Biochemist: The target is phosphoenolpyruvate carboxykinase, possibly just one domain of it: MKKLFSVLTDDLEHCFVCDSSPVAIHHIFYGTSNRKKSETYGFLVPLHPYFHTNSDNAIHRGNKQLDLHLKQLAQSYYEENIGTREEFIKEFGRNYL

The binder is a nanobody, with this starting sequence: QVQLVESGGGVVQAGGSLRLSCAASGSTSRILTMAWYRQAPGNVRRLVAAIKTRSGRTNYEDSVRGRFTISRDNAENTVSLQMNSLKPEDTAIYYCNVISQPRSSFELGISWGQGTQVTVSS

This is the structural model for those sequences.
């Protein structure tokens, strides 16, 4: 029933970074509570496994530059369309901008 | 390293058009995504449009869909933003952005231009 959506891209079938397939849906704010918030706000992007889980350049293996970039995109959207920076920090724990 | 230079900003009447251009130089053969962001006074920088360099696939912020068109020229490594039916709400500094993957590194490079001012008067 629940359909995932993204506010950062209208293409969930091709990698946000490289446009390749196949992809997994990456939750920009991951972890138990943040995963649900990411789904609620649409802070999701499709990533080829190379950037998501399966290499040293993967977000979940320490690709800090891509991780920060995606969090900044999500926070920018939040502050323009949802709430204030102070509200973002209360909800997600820090300022990424 | 990719260096970015924006041009084409200016002052225009509501309903008018502008075309922004961003020239990329340096290690441009590994550019994966080119994009335009904008930052209105008192606000944060937000995505306007992006294009994937290999496929040409594009995406747009909802408020500009149908009015703005992103395109690129592979031969010159230039990304452009055609902005039609401009509104005062489009007033912002527009920034070019590139995601690249240098051949000597698996880590992505994120590059920004200096910005170009667009002002839409009513």
């Amino acid at each position: 029933m629940k359909k995932l959506f993204s506010v950062l891209t209208d293409d969930l079938e091709h990698c946000f970074v490289c446009d390749s397939s196949p992809v997994a849906i990456h939750h920009i704010f991951y972890g138990t509570s943040n995963r649900k918030k990411s789904e609620t706000y649409g802070f999701l992007v499709p990533l080829h496994p190379y950037f998501h889980t399966n290499s040293d350049n993967a977000i979940h293996r320490g690709n800090k530059q891509l991780d920060l970039h995606l969090k900044q995109l999500a926070q920018s959207y939040y502050e323009e369309n949802i709430g204030t920076r102070e509200e973002f920090i209360k909800e997600f724990g820090r300022n990424y901008l | 390293q990719v260096q970015l230079v924006e041009s084409g900003g200016g002052v225009v009447q509501a309903g008018g058009s502008l075309r922004l251009s961003c020239a990329a130089s340096g290690s441009t053969s590994r550019i994966l995504t080119m994009a335009w962001y904008r930052q209105a006074p008192g606000n944060v920088r937000r995505l306007v449009a992006a294009i994937k360099t290999r496929s040409g696939r594009t995406n747009y912020e909802d408020s500009v869909r149908g009015r703005f068109t992103i395109s690129r020229d592979n031969a010159e490594n230039t990304v452009s933003l055609q902005m039609n039916s401009l509104k005062p709400e489009d007033t912002a500094i527009y920034y070019c952005n590139v995601i690249s993957q240098p051949r000597s590194s698996f880590e992505l490079g994120i590059s920004w231009g200096q910005g170009t001012q667009v002002t839409v008067s009513s």

How does it sit?

Structural biologist: The structures and binding changes are all computed, not measured. Numbering runs sequentially along each chain. The binder's CDR1 and CDR2 meet a target loop that includes D11, F16, V17 and D19. CDR3 reaches the target's Y50, F51, Q65, L66 and H69, while the framework lies against its helix at L73, S76, E79 and E80. This design is our baseline until another outranks it.

Biochemist: What does replacing the binder's L32 with valine, L32V, do?

Structural biologist: L32, in CDR1, packs against target V17. The design scores below the baseline and has no reliable pose. Valine may be too short to keep that hydrophobic contact.

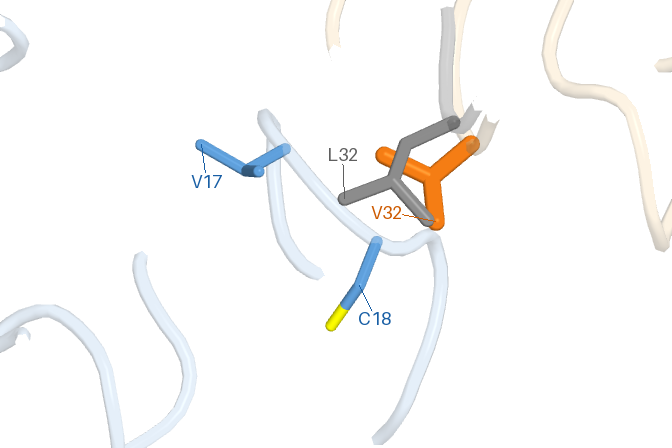
L32V near target V17 and C18, with the old side chain gray, the new one orange and target residues blue. Each close-up shows one of several predicted models, with close polar atoms joined by dashes; only those that persist from model to model count as bonds in the text.

Biochemist: And N97R, in CDR3?

Structural biologist: N97 only grazes target H69. The replacement is predicted to be deleterious, and the placement becomes uncertain. Perhaps a long, charged side chain is hard to fit there.

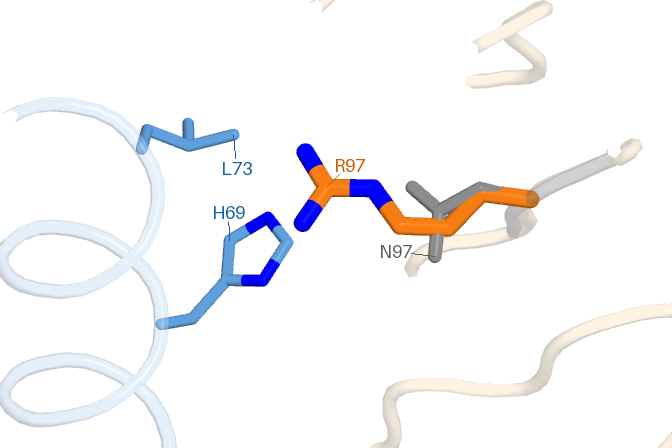
N97R laid onto the baseline pose, near target H69 and L73.

Biochemist: What about I99T, in the same loop?

Structural biologist: I99 brushes target V17 and H69. This design ranks lower, with no dependable pose. Isoleucine may supply useful hydrophobic cover, though such light contacts explain little.

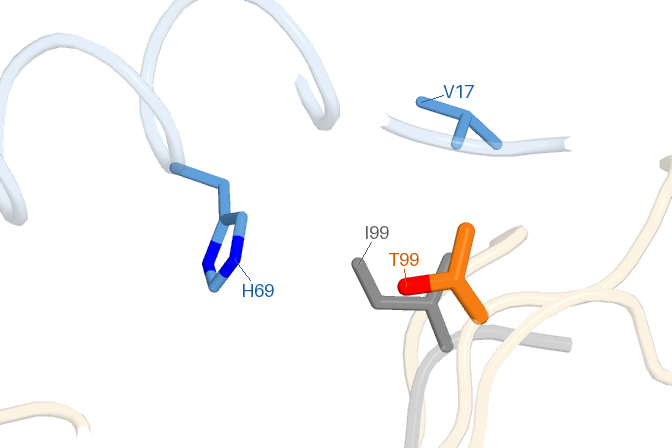
I99T beside target V17 and H69.

Biochemist: Suppose L32Q comes with F106D.

Structural biologist: L32 rests on target V17. In CDR3, F106 packs on target Y50 and N57, and its backbone hydrogen-bonds to N57. The pair ranks worse, and the model cannot place it confidently. Both replacements put polar groups where hydrophobic ones packed, so either could be responsible.

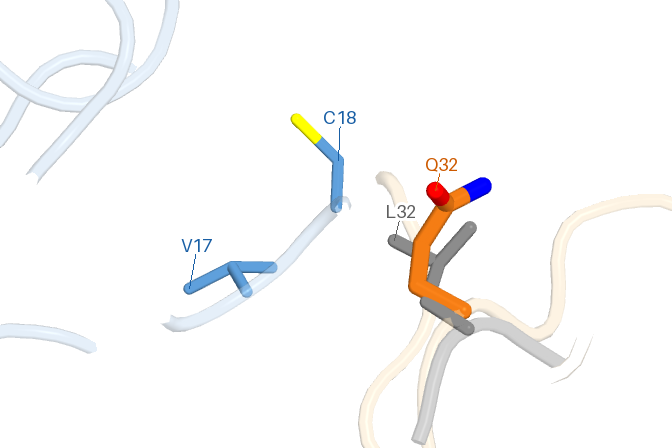
L32Q beside target V17 and C18.

Biochemist: How does G109H fare?

Structural biologist: G109, in CDR3, hardly reaches target Q65. The design scores far above the baseline and takes its place. H109 itself still only skims Q65, but the binder's L108 gains packing and a backbone hydrogen bond with target N63, and its W112 now packs on target H69. Replacing flexible glycine may settle the loop into a better shape.

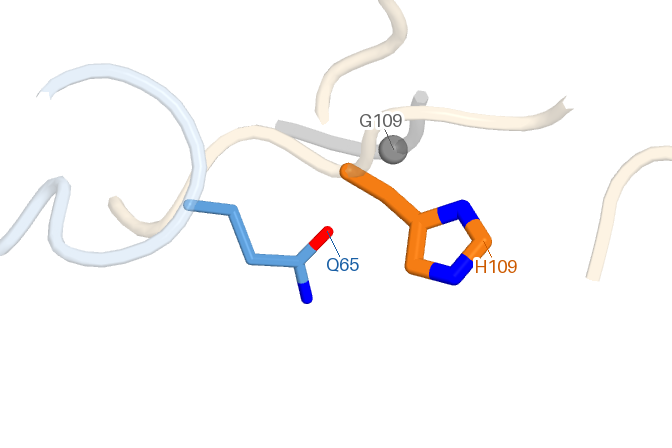
G109H beside target Q65.

Biochemist: With H109 in place, what about S29F and I110F?

Structural biologist: S29, in CDR1, has no lasting target contact. I110, in CDR3, packs on target Q65 and H69, with a backbone hydrogen bond to Q65. The design ranks far lower. F29 finds no steady partner. F110 adds target L66 but loses the hydrogen bond, and the recent gains at binder L108 and W112 vanish, although binder R57 gains a hydrogen bond to target H14. The ring may displace CDR3, but S29F could contribute too.

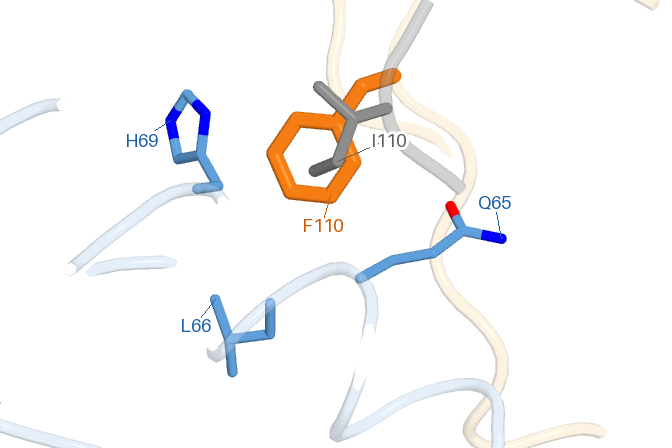
I110F among target Q65, L66 and H69.

Biochemist: And F106Y with I110L?

Structural biologist: In this baseline F106 lies against target Y50 and R61, and I110 holds Q65 and H69. By the model, this design is less likely to bind. Y106 keeps only Y50. L110 preserves isoleucine's contacts, yet binder L108 lets go of target N63. Either change might nudge the loop.

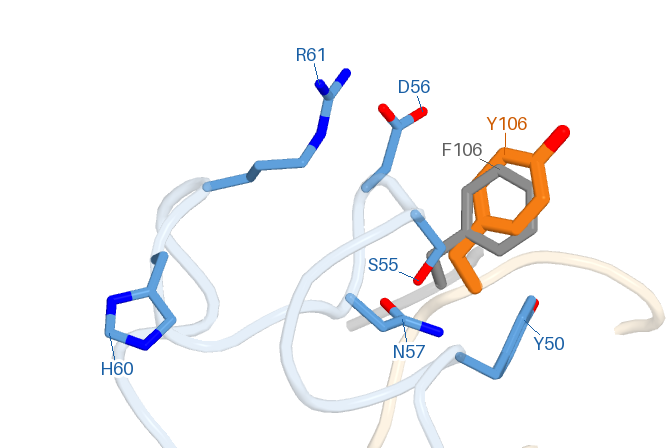
F106Y near target Y50, S55, D56, N57, H60 and R61.

Biochemist: What happens with L32R plus N97F?

Structural biologist: L32 covers target V17, and N97 just reaches target H69. The design scores far below the baseline, without a trustworthy pose. A charge against V17 or crowding at binder position 97 could each explain that.

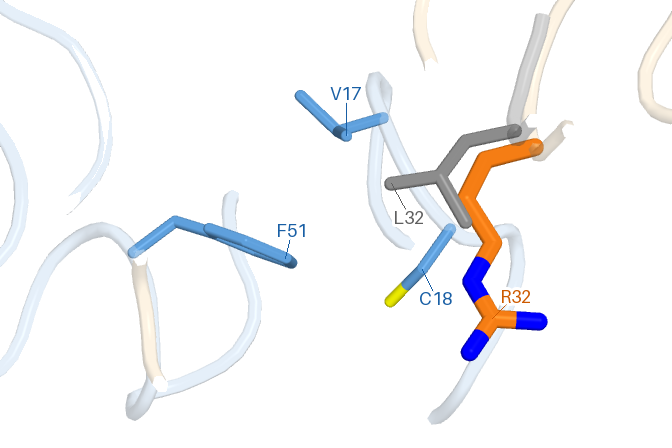
L32R near target V17, C18 and F51.

Biochemist: How about R57Y, in CDR2?

Structural biologist: R57 forms salt bridges with target D11 and D19 and packs on H14 and D19. The replacement is predicted to be strongly deleterious, leaving the pose unresolved. Tyrosine cannot make those salt bridges, and its rigid ring may fit poorly.

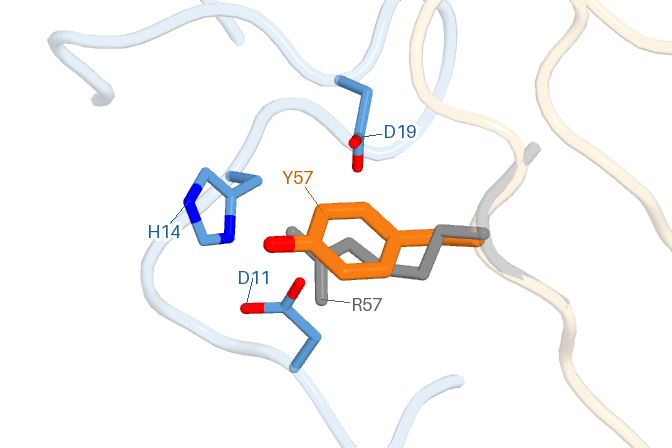
R57Y laid onto the baseline pose, near target D11, H14 and D19.

Biochemist: And S55T together with L108F?

Structural biologist: The binder's S55, in CDR2, hydrogen-bonds to and packs on target D19. L108 nestles among target V17, F51, N63 and L66, with its backbone bonded to N63. The pair ranks far worse. T55 keeps serine's contacts, but F108 retains only F51 and L66, and binder W112 leaves target H69. That suggests the ring is too bulky, though it isn't tested alone.

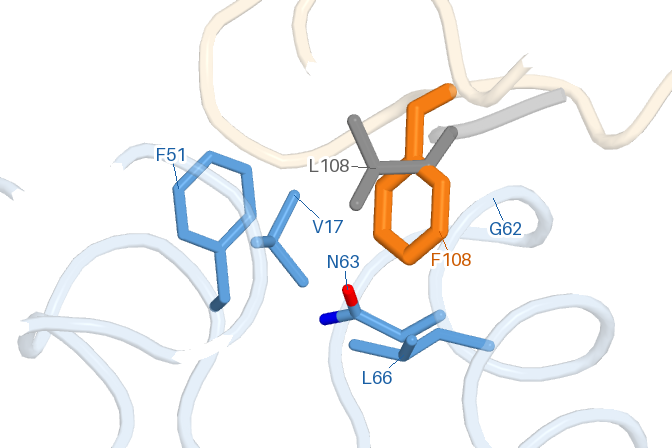
L108F among target V17, F51, G62, N63 and L66.

Biochemist: What of L32I with I99Y?

Structural biologist: L32 packs on target V17, while I99 lightly touches V17 and H69. The model finds this design much less likely to bind. I32 adds target C18, and Y99 packs on V17 and H69 and hydrogen-bonds to H69. In CDR2, R57 gains a hydrogen bond to target H14, but K52 loses packing on target F16 and V17, and S55 on D19. The new contacts may come at the cost of CDR2's fit.

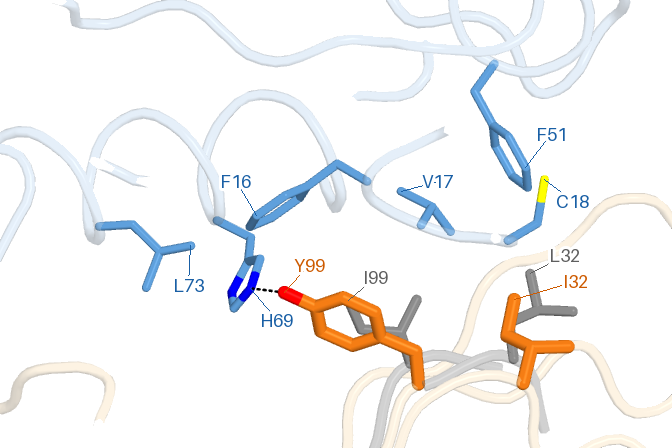
I99Y and L32I near target F16, V17, C18, F51, H69 and L73.

Biochemist: And if L32F is paired with K52Y?

Structural biologist: L32 sits on target V17. K52, in CDR2, hydrogen-bonds to the backbone of target F16 and packs on F16, V17 and D19. This design ranks higher and becomes the baseline. F32 spans target V17, C18 and F51. Y52 keeps lysine's contacts and adds C18, and binder Q101 gains a hydrogen bond to target Y50. The rings probably cover this hydrophobic patch more fully, but their contributions can't be separated.

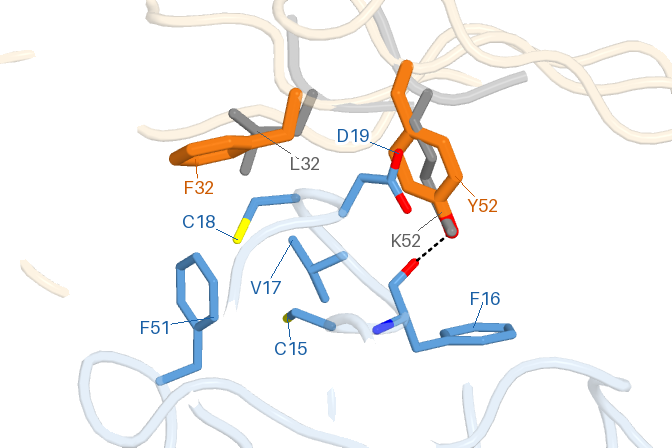
K52Y and L32F near target C15, F16, V17, C18, D19 and F51.

Biochemist: From there, what do T33L and F106R do?

Structural biologist: By now T33, in CDR1, only brushes target F16 and V17, and F106 grazes target N63. The design scores below the baseline. Neither new side chain keeps a steady contact, and the pose shifts. The old residues may help shape their loops, though the contacts don't settle it.

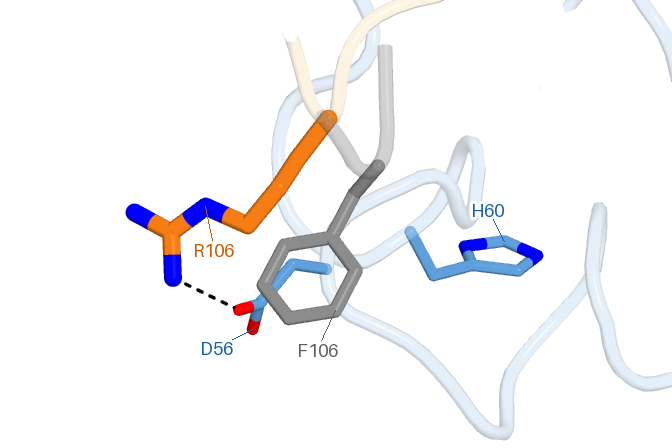
F106R near target D56 and H60.

Biochemist: What about R57T?

Structural biologist: R57 still pairs with target D11 and D19. The replacement is predicted to be about neutral, so the baseline stays. The binder adopts a different pose, however, with T57 against target L97. The tie therefore doesn't show that the salt bridges are dispensable in the baseline pose.

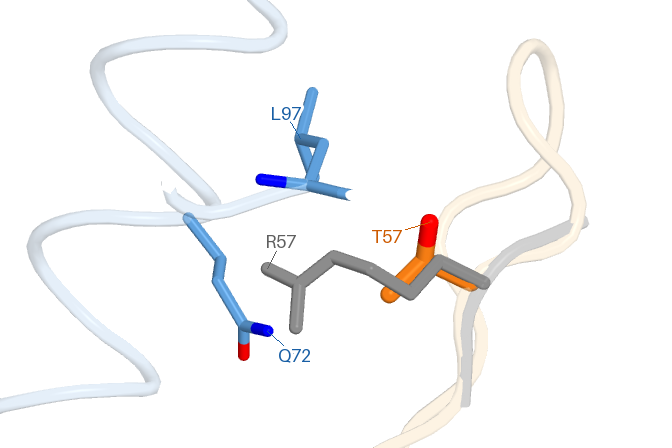
R57T near target Q72 and L97, with the old binder laid onto the new pose.

Biochemist: And I99P with I110L?

Structural biologist: I99 skims target V17, while I110 packs on Q65 and H69 and bonds to Q65 through its backbone. The design ranks far lower, with no convincing placement. Proline restricts the backbone and lacks an amide hydrogen, so it may distort CDR3. I110L could share the blame.

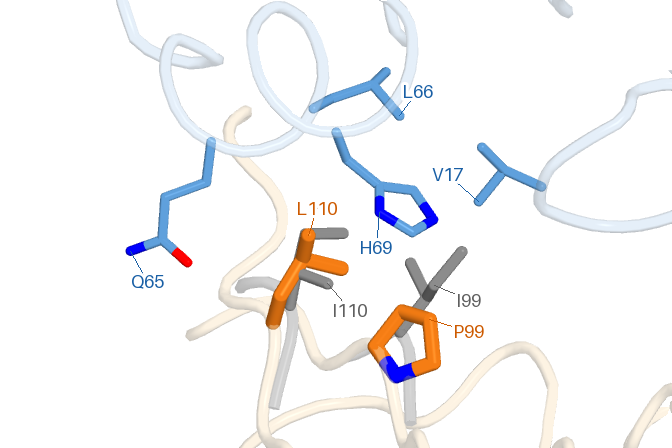
I110L and I99P laid onto the baseline pose, near target V17, Q65, L66 and H69.

Biochemist: How do L108I and I110V do together?

Structural biologist: L108 touches target V17, F51, N63 and L66, with its backbone bond to N63, and I110 holds Q65 and H69. The pair is predicted to be beneficial and is carried forward. V110 keeps isoleucine's contacts, I108 retains just F51 and L66, and binder F32 loses target C18. The contacts don't explain the gain. Possibly these compact, beta-branched side chains suit the loop's conformation.

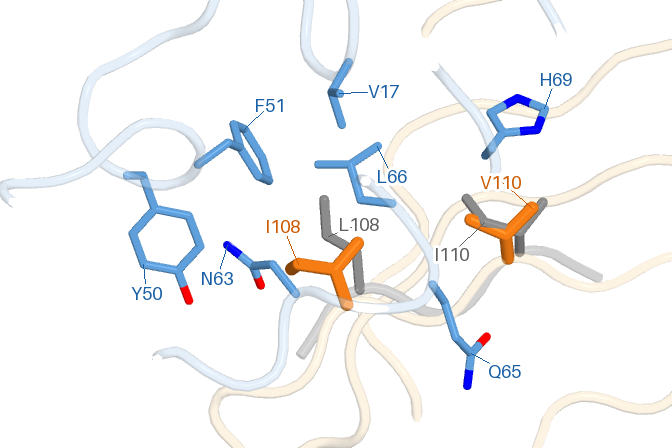
L108I and I110V near target V17, Y50, F51, N63, Q65, L66 and H69.

Biochemist: What does Y52S do?

Structural biologist: Y52 lies along target F16, V17, C18 and D19 and hydrogen-bonds to the F16 backbone. The design ranks far worse, and its pose is uncertain. Serine keeps a hydroxyl but probably lacks the reach that both lysine and tyrosine have.

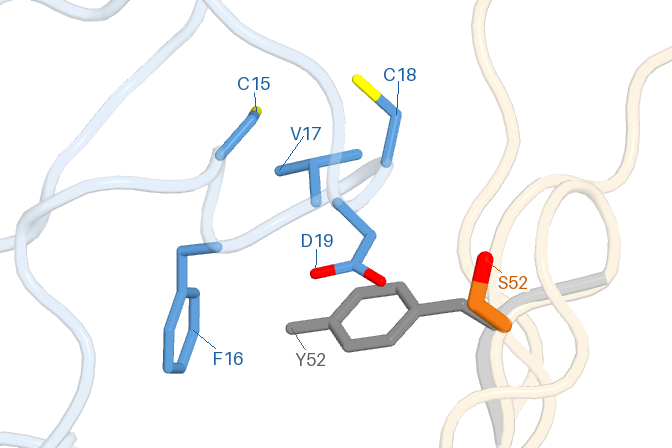
Y52S laid onto the baseline pose, near target C15, F16, V17, C18 and D19.

Biochemist: So which design is best overall?

Structural biologist: The one carrying L32F, K52Y, L108I, G109H and I110V. It ranks far above the start, and its predicted interface is confident. Its sequence is: QVQLVESGGGVVQAGGSLRLSCAASGSTSRIFTMAWYRQAPGNVRRLVAAIYTRSGRTNYEDSVRGRFTISRDNAENTVSLQMNSLKPEDTAIYYCNVISQPRSSFEIHVSWGQGTQVTVSS

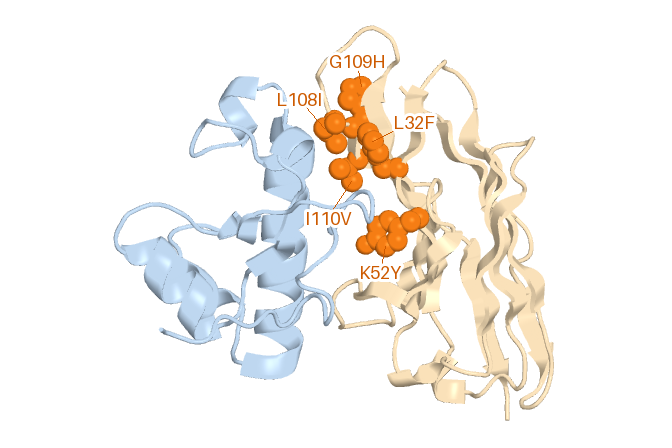
The final complex, with the target pale blue, the binder pale orange and side chains that differ from the start as orange spheres.

Biochemist: What does this target want from a binder?

Structural biologist: The predictions favor aromatic side chains at binder positions 32 and 52, covering the target's F16 to D19 loop and F51. Beside them, binder S55 hydrogen-bonds to target D19, and R57 supplies positive charge for D11 and D19. In CDR3 they favor histidine over glycine at 109, flanked by modest aliphatic residues, with I108 on target F51 and L66 and V110 on Q65 and H69. Binder Q101 bonds to target Y50. From the framework, Y37, V44 and W112 pack along the target helix, and R46 pairs with target E80.

The predictions disfavor shrinking binder position 32 or 52, arginine at 97, threonine at 99 and tyrosine at 57. More tentatively, since these come in pairs, they argue against polar residues at 32, rings at 108 or 110, and proline or tyrosine at 99.